# Reshaping a minibinder against an SRPBCC family protein

The starting design was a helical minibinder of 94 residues that laid its first helix across an SRPBCC family protein from unclassified Halobacteriales. Every structure and binding outcome here was computed rather than measured.

Target sequence: MSEVEDDIHVDAPPERVFEFMDDPENQVAVTPSLSSVESVEELLKGRRVEYAYSMAGASMQGTVKTVEYDPPTLMVWTLDGSVEGQIRQAFEPEDGGTRATYAAEYTVPVPALEGLAEPLIERYNRREVRTTLENLKDAVETLPVEE

Starting binder: HLSEEERRRLYANQFIAAVGALFVDEMYESYGTGEYEELEAEHTILLKMFGATDEEIEEVIRKADEAAEKGDEKLLEETKQLVIDLLKEKLRQQ

The two are predicted to dock like this:
């Protein structure tokens, strides 16, 4: 059980920040451990997405499924595969832009290993969340908004 | 044939090993900062928790230090693979 939450200010409206992160390909672009979108299934609310993960030369796969979907404010995902977990993203108005919050919780699906792996997972998780938020800010603030 | 539980354990072991190798990346990126020695100490503790011997830990740290000091990307990748192999072996014994 490893949980990290961080946030960042993005100079764009919540609708645009939410829309950016709602696209699986954009999620891959900002998340260091994700390498590709393998498949996408549209649900009544959100999606089920199969991702390939690439970490330190090791390739793995996992499923991300939307379990809460409230545009443009909130999305919550569950993860299944090599690790299990939950990701919560919230986007709130702030000074003409958005306060984007990203919270990630991971557990190893083998309980006997969970206690041994928790410090490693927590450090990975903290770095991943911070980097993802920084990449999100950079991408949304530098991409052209045109018709 | 592996059972579903055995397959999940194999994948979890691979993930844990990959996360351990990312510590080596963090040490490399933090070289010359005040964080370097803290990361090295924490990595040492984690390796001990997984059953690594003092000799195994010393080898990992020595290679990680050399890679970071020299900016040697090939040695960095070799050291990450060493950590991966080491952690997978220790997890298999549990």
């Amino acid at each position: 059980m490893s949980e990290v939450e961080d946030d960042i200010h993005v100079d764009a409206p919540p609708e645009r920040v939410f829309e950016f992160m709602d696209d699986p390909e954009n999620q891959v672009a900002v998340t260091p451990s994700l390498s590709s979108v393998e498949s996408v299934e549209e649900l009544l609310k959100g999606r089920r997405v199969e991702y390939a993960y690439s970490m330190a030369g090791a390739s793995m796969q996992g499923t991300v499924k939307t379990v809460e979907y409230d545009p443009p404010t909130l999305m919550v995902w569950t993860l299944d595969g090599s690790v299990e977990g939950q990701i919560r993203q919230a986007f709130e108005p702030e000074d003409g832009g958005t306060r984007a919050t990203y919270a990630a919780e991971y557990t190893v699906p083998v309980p006997a290993l969970e206690g041994l792996a928790e410090p490693l997972i927590e450090r990975y998780n903290r770095r991943e969340v911070r980097t993802t938020l920084e990449n999100l800010k950079d991408a949304v603030e530098t991409l052209p908004v045109e018709e | 044939h592996l059972s579903e539980e055995e397959r999940r354990r194999l994948y979890a072991n691979q993930f844990i090993a990959a996360v351990g190798a990312l510590f080596v990346d963090e040490m490399y990126e933090s070289y010359g900062t005040g964080e370097y020695e803290e990361l090295e100490a924490e990595h040492t503790i984690l390796l001990k928790m997984f059953g690594a011997t003092d000799e195994e830990i010393e080898e990992v740290i020595r290679k990680a230090d050399e890679a970071a000091e020299k900016g040697d990307e090939k040695l960095l990748e070799e050291t990450k693979q060493l950590v991966i192999d080491l952690l997978k072996e220790k997890l298999r014994q549990q």

On binder helix 1, Phe15, Ile16, Ala18, Val19, Leu22 and Phe23 covered a mostly nonpolar target surface that included Met55, Val108, Leu120 and Tyr124. Binder glutamates paired with target Arg123 and Arg127. Helix 2 leaned against target Leu116, Pro119 and Leu120, while helix 4 reached the target loop at Ala56.

## Mutant 1

Binder helix 1 received glutamine in place of Ala12 and glutamate in place of Phe23. The alanine had only grazed target Ser82 and the Val108 to Val110 loop, and the phenylalanine had rested on target Leu120 and Arg123. In predicted binding, the pair made the binder far superior to the starting design, and this mutant became the current lead.

Gln12 hydrogen-bonded to the backbone of target Pro109 and lay against Val110, while Glu23 still touched target Leu120. The binder also shifted, bringing its Gln14 to target Met60 and Ser82. The new seating may have mattered, but neither substitution could be credited alone.

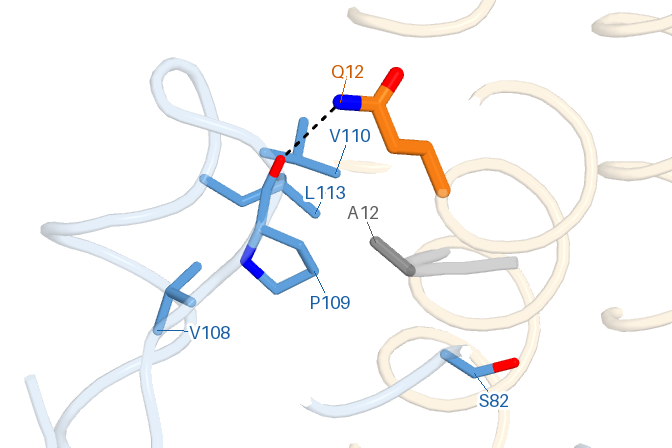
Glutamine (orange) in place of binder Ala12 (gray), with target residues in blue, including Ser82, Pro109 and Val110. Each close-up shows one of several predicted models, with close polar atoms joined by dashes; a bond that most other predictions lack is treated as absent in the text.

## Mutant 2

This mutant put methionine in place of Glu42 on helix 2 and lysine in place of Ile84 on helix 4. The old residues had touched target Leu116 and Ala58, respectively. With both engineered in, the target was predicted to find the binder a far looser partner than the current lead.

Met42 reached target Leu116 and Leu120, and Lys84 kept target Ala58 while hydrogen-bonding to the backbone of Gly57. These added contacts did not explain the loss, and the pair was dropped.

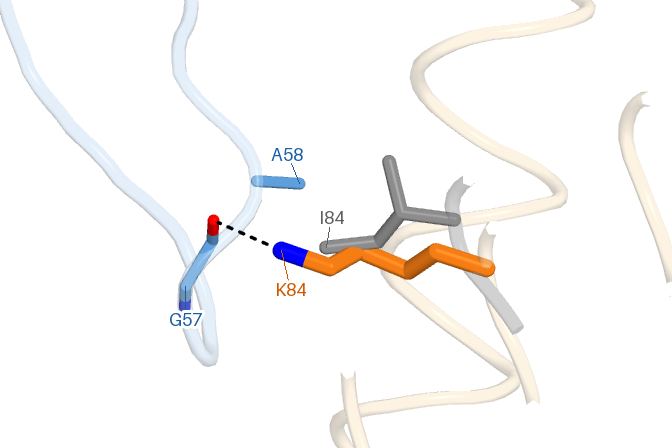
Lysine in place of binder Ile84, beside target Gly57 and Ala58.

## Mutant 3

Next came isoleucine in place of Gln12, the binder residue that met target Pro109 and Val110. Computed binding came out about equal to that of the current lead, which stayed.

Ile12 lost the backbone hydrogen bond and only brushed target Val110. That bond therefore seemed dispensable in this design.

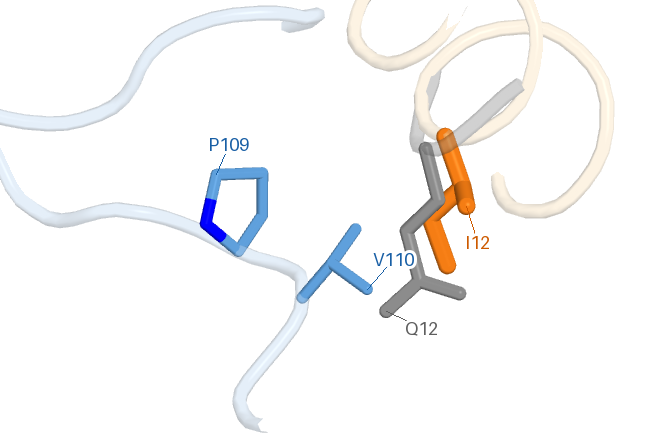
Isoleucine in place of binder Gln12, near target Pro109 and Val110.

## Mutant 4

Binder helix 3 took methionine in place of Ile61, which had no lasting contact with the target. On this prediction, the substitution made essentially no difference to binding, and it was not kept.

Met61 also stayed clear of the target, so one nonpolar side chain had simply replaced another away from the interface.

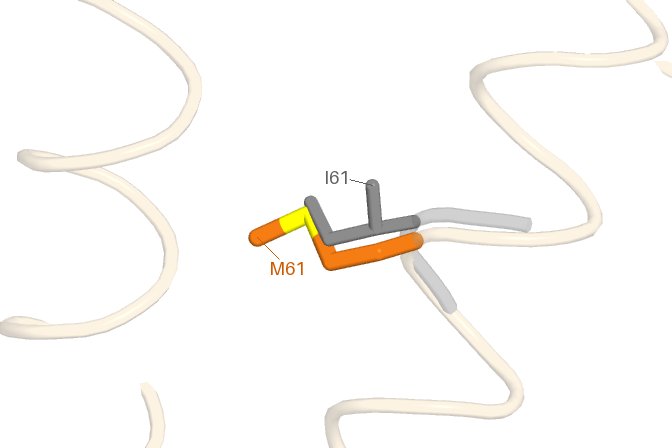
Methionine in place of binder Ile61, with no target residue close enough to show.

## Mutant 5

Threonine went in place of Glu26, a helix 1 residue that touched target Leu120 and formed salt bridges with Arg123 and Arg127. Set against the current lead, the mutant was modelled as equivalent, and the glutamate stayed.

Thr26 gave up both bridges but touched target Leu120 and Arg123. Binder Glu29 paired with target Arg127 instead, so a neighbor may have covered part of the loss.

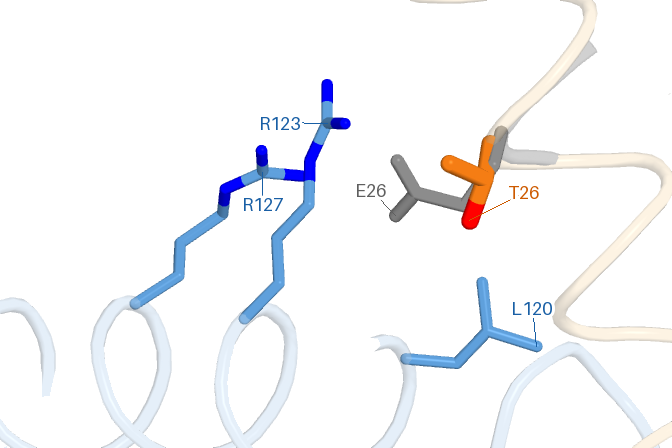
Threonine in place of binder Glu26, with target Leu120, Arg123 and Arg127.

## Mutant 6

This mutant carried tyrosine in place of Leu22, which sat on helix 1 against target Met55, Ala56, Leu120 and Tyr124. In expected binding, it was on par with the current lead, and it was not adopted.

Tyr22 retained those partners and hydrogen-bonded to target Arg127. Contacts around binder Phe15 and Val19 rearranged, perhaps offsetting whatever the new bond offered.

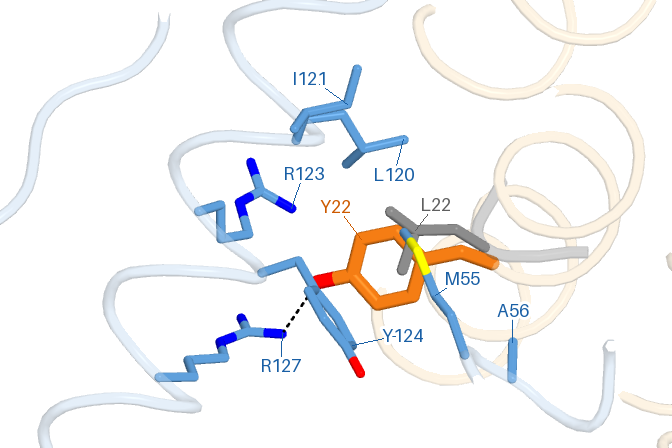
Tyrosine in place of binder Leu22, among target Met55, Ala56, Leu120, Tyr124 and Arg127.

## Mutant 7

Helix 1 received asparagine in place of Gln14, which lay against target Met60 and hydrogen-bonded to Ser82. The target was predicted to find this binder a looser partner than the current lead, so the glutamine remained.

Asn14 only skimmed those target residues. Asparagine carries the same amide on a chain one carbon shorter, which pointed to lost reach as the cause.

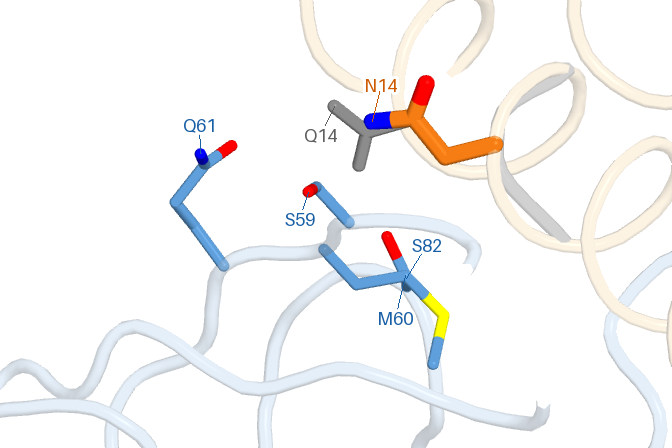
Asparagine in place of binder Gln14, near target Ser59, Met60, Gln61 and Ser82.

## Mutant 8

The same binder site, facing target Met60 and Ser82, then took glutamate in place of Gln14. Modelled binding came out about level with the current lead, which was retained.

Glu14 preserved both the contact with target Met60 and the hydrogen bond to Ser82. Since glutamate matches glutamine in length, reach appeared to matter more here than charge.

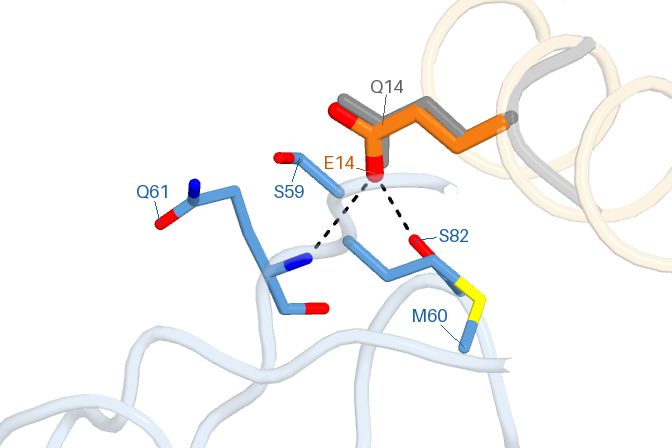
Glutamate in place of binder Gln14, near target Ser59, Met60, Gln61 and Ser82.

## Mutant 9

This mutant combined lysine in place of Glu38, a helix 2 residue with no persistent target contact, and lysine in place of Ile84, which touched target Ala58. On this prediction, the pair weakened binding, and the current lead stood.

Lys38 stayed off the target, while Lys84 again hydrogen-bonded to the backbone of target Gly57. Both mutants containing Lys84 had fared poorly, which made it a suspect, although it was never tested alone.

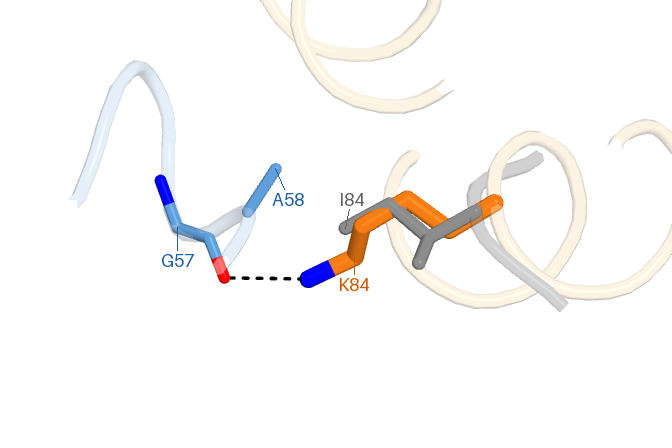
Lysine in place of binder Ile84, with target Gly57 and Ala58.

## Mutant 10

Isoleucine went in place of Ala18, a small helix 1 residue nestled against target Met55 and Met60. Compared with the current lead, the computed verdict on binding was worse, and the alanine stayed.

Ile18 touched the same methionines, but binder Lys80 lost a hydrogen bond to the backbone of target Ala56, and binder Leu46 left target Leu116. The branched side chain probably demanded more room than the site offered, disturbing the fit elsewhere.

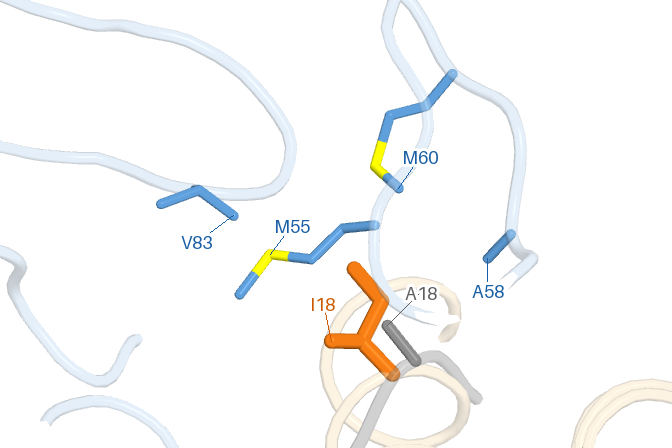
Isoleucine in place of binder Ala18, among target Met55, Ala58, Met60 and Val83.

## Mutant 11

The binder received tyrosine in place of Glu23 and methionine in place of Glu42. The glutamates had touched target Leu120 and Leu116, respectively. In predicted binding, the pair left the binder on par with the current lead, which was unchanged.

Tyr23 lay against target Leu116 and Leu120 and hydrogen-bonded to the Leu116 backbone. Met42 also touched target Leu116, while binder Leu46 lost it. This result alone could not distinguish two neutral substitutions from two that cancelled.

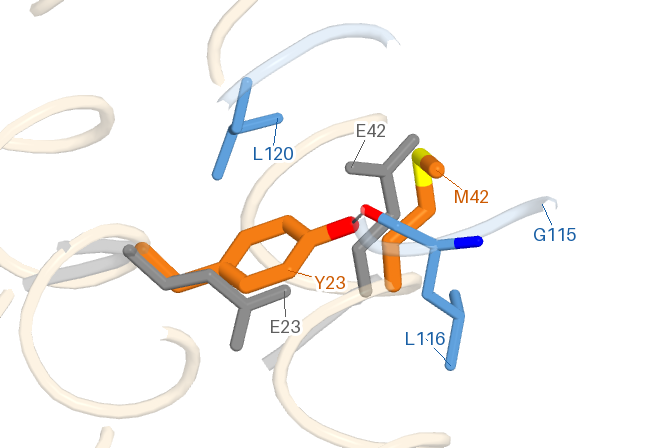
Tyrosine in place of binder Glu23 and methionine in place of binder Glu42, near target Gly115, Leu116 and Leu120.

## Mutant 12

Arginine went in place of Phe15, whose ring projected from helix 1 among target Val108, Pro109, Leu113, Ala117 and Ile121. With this substitution, the target was expected to find the binder a far looser partner than the current lead, and it was discarded.

The mutant could not be placed reliably on the target, so its contacts were unknown. Burying a charge among nonpolar side chains is costly, and that was the likely trouble.

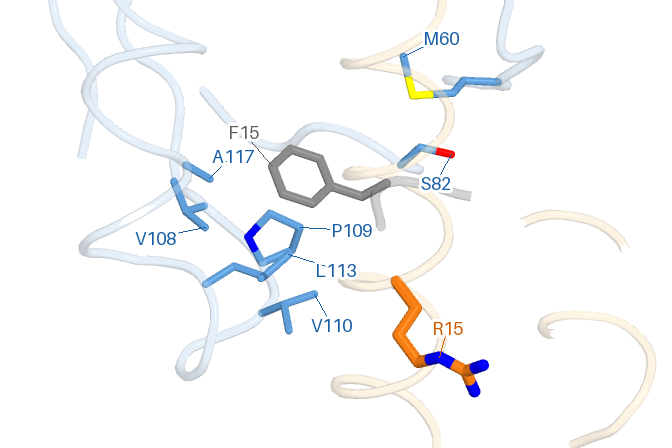
Arginine in place of binder Phe15, overlaid on the earlier design's pose, with target residues including Val108, Pro109, Leu113 and Ala117.

## Mutant 13

This mutant had aspartate in place of Glu26, the binder residue that touched target Leu120 and bridged to Arg123 and Arg127. Predicted binding came out weaker than for the current lead, which kept its glutamate.

Asp26 held both salt bridges but lost target Leu120, and binder Ala18 lost target Met60. Threonine had done the reverse without penalty, keeping the leucine and giving up the bridges. Together they suggested that nonpolar contact counted for more here than charge alone.

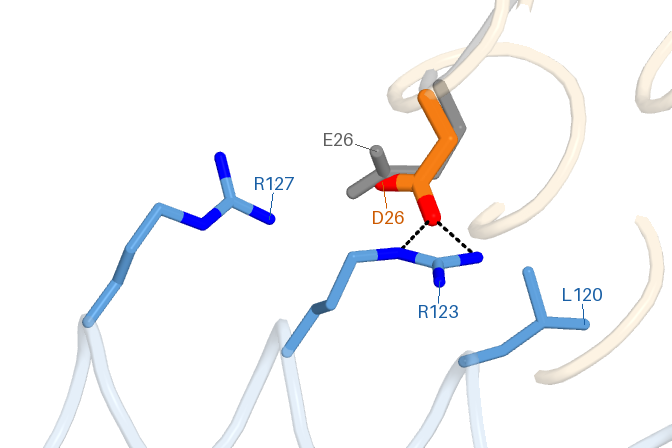
Aspartate in place of binder Glu26, with target Leu120, Arg123 and Arg127.

## Mutant 14

Tyrosine in place of Glu23, the helix 1 residue resting on target Leu120, now came alone. On this prediction, it strengthened binding, and the mutant became the current lead.

Tyr23 hydrogen-bonded to the backbone of target Leu116 and covered Ala117 and Leu120. Binder Val19 and Ile45 gained target Leu113 and Leu116, respectively. A ring tipped with a hydroxyl plausibly suited this nonpolar helix better than a carboxylate did. The result also implied that Met42 had cancelled the benefit in mutant 11.

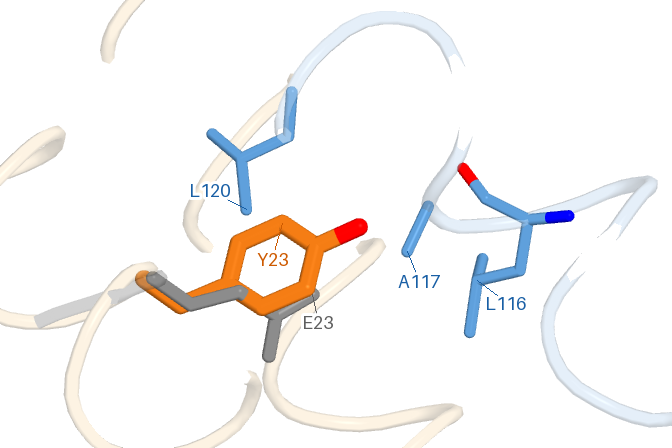
Tyrosine in place of binder Glu23, beside target Leu116, Ala117 and Leu120.

## Mutant 15

The binder took isoleucine in place of Tyr23 and tyrosine in place of Phe50. Tyr23 had engaged target Leu116, Ala117 and Leu120, and Phe50, on helix 2, had touched target Leu113. Set against the current lead, modelled binding was far worse, and neither substitution was kept.

Ile23 lost the backbone hydrogen bond and scarcely reached target Leu120, while Tyr50 still met target Leu113. Salt bridges to the target arginines also rearranged. Losing the ring at position 23 was a plausible cause, but a cost from Tyr50 could not be excluded.

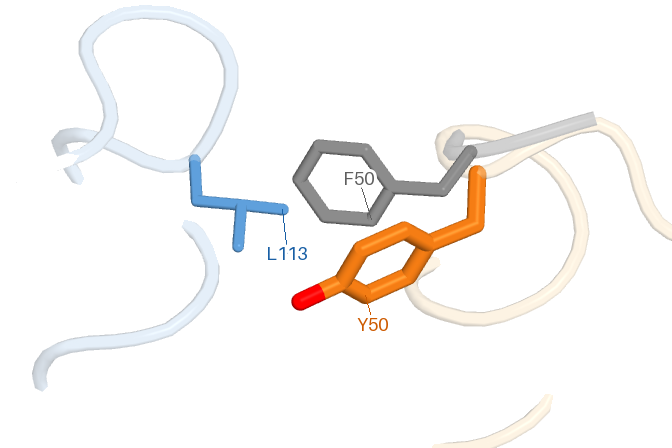
Tyrosine in place of binder Phe50, beside target Leu113, with the old binder overlaid on the new pose.

## Mutant 16

Tyrosine went in place of binder Phe15, which by now touched target Met55, Val83, Val108, Pro109, Leu113 and Ile121. In expected binding, the mutant was on par with the current lead, so the phenylalanine stayed.

Tyr15 kept all those target partners except Val108. Unlike arginine, it preserved an uncharged aromatic ring, which was probably what this site required.

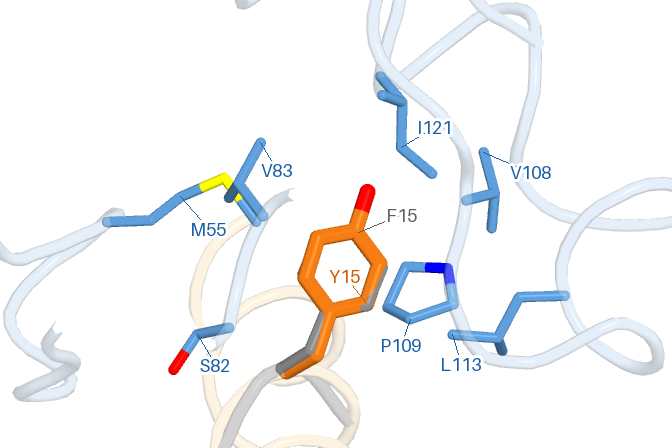
Tyrosine in place of binder Phe15, among target Met55, Val83, Val108, Pro109, Leu113 and Ile121.

## Mutant 17

Helix 4 received phenylalanine in place of Lys80, which lay against target Ala56. The target was predicted to find this binder a looser partner than the current lead, and the lysine remained.

Phe80 still touched target Ala56, so the contacts left the decline unexplained.

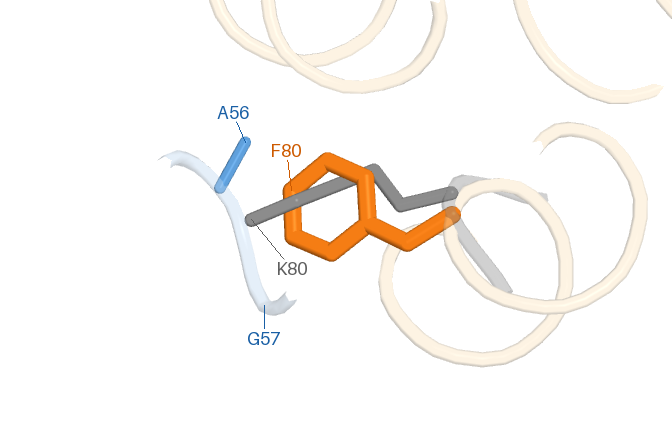
Phenylalanine in place of binder Lys80, near target Ala56 and Gly57.

## The resulting design

The best design was mutant 14, with glutamine in place of Ala12 and tyrosine in place of the original Phe23. It was predicted to bind far better than the starting design, and its interface was modelled with confidence.

Final binder: HLSEEERRRLYQNQFIAAVGALYVDEMYESYGTGEYEELEAEHTILLKMFGATDEEIEEVIRKADEAAEKGDEKLLEETKQLVIDLLKEKLRQQ

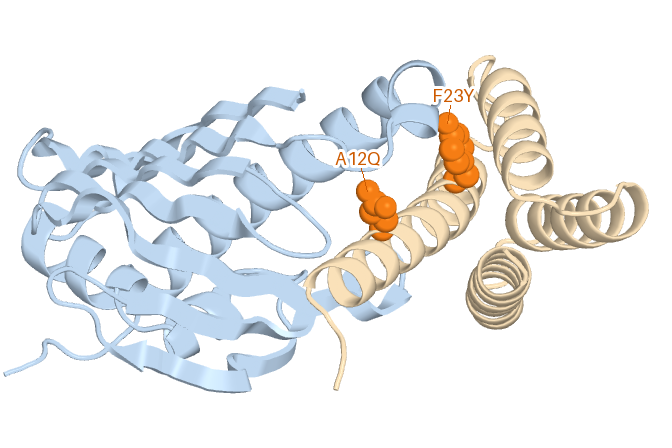
The whole final complex, with the target in pale blue, the binder in pale orange and the side chains that differ from the start as orange spheres.

## What this target wanted from a binder

The predictions favored an interface carried by binder helix 1, with an aromatic ring at position 15 among the target's nonpolar residues and a small side chain at 18 against target Met55 and Met60. They favored tyrosine at 23, covering target Leu120 and bonding to the Leu116 backbone. Binder position 14 did best with glutamine or glutamate, long enough to reach target Ser82, and position 26 with a residue that kept touching target Leu120. Position 12 accepted glutamine or isoleucine, and 22 accepted leucine or tyrosine.

The predictions disfavored arginine at binder position 15, the bulk of isoleucine at 18, the shorter asparagine at 14 and aspartate at 26, and phenylalanine at 80. Methionine at 42, lysine at 84 and isoleucine at 23 paired with tyrosine at 50 also looked worth avoiding, although each appeared only in double mutants.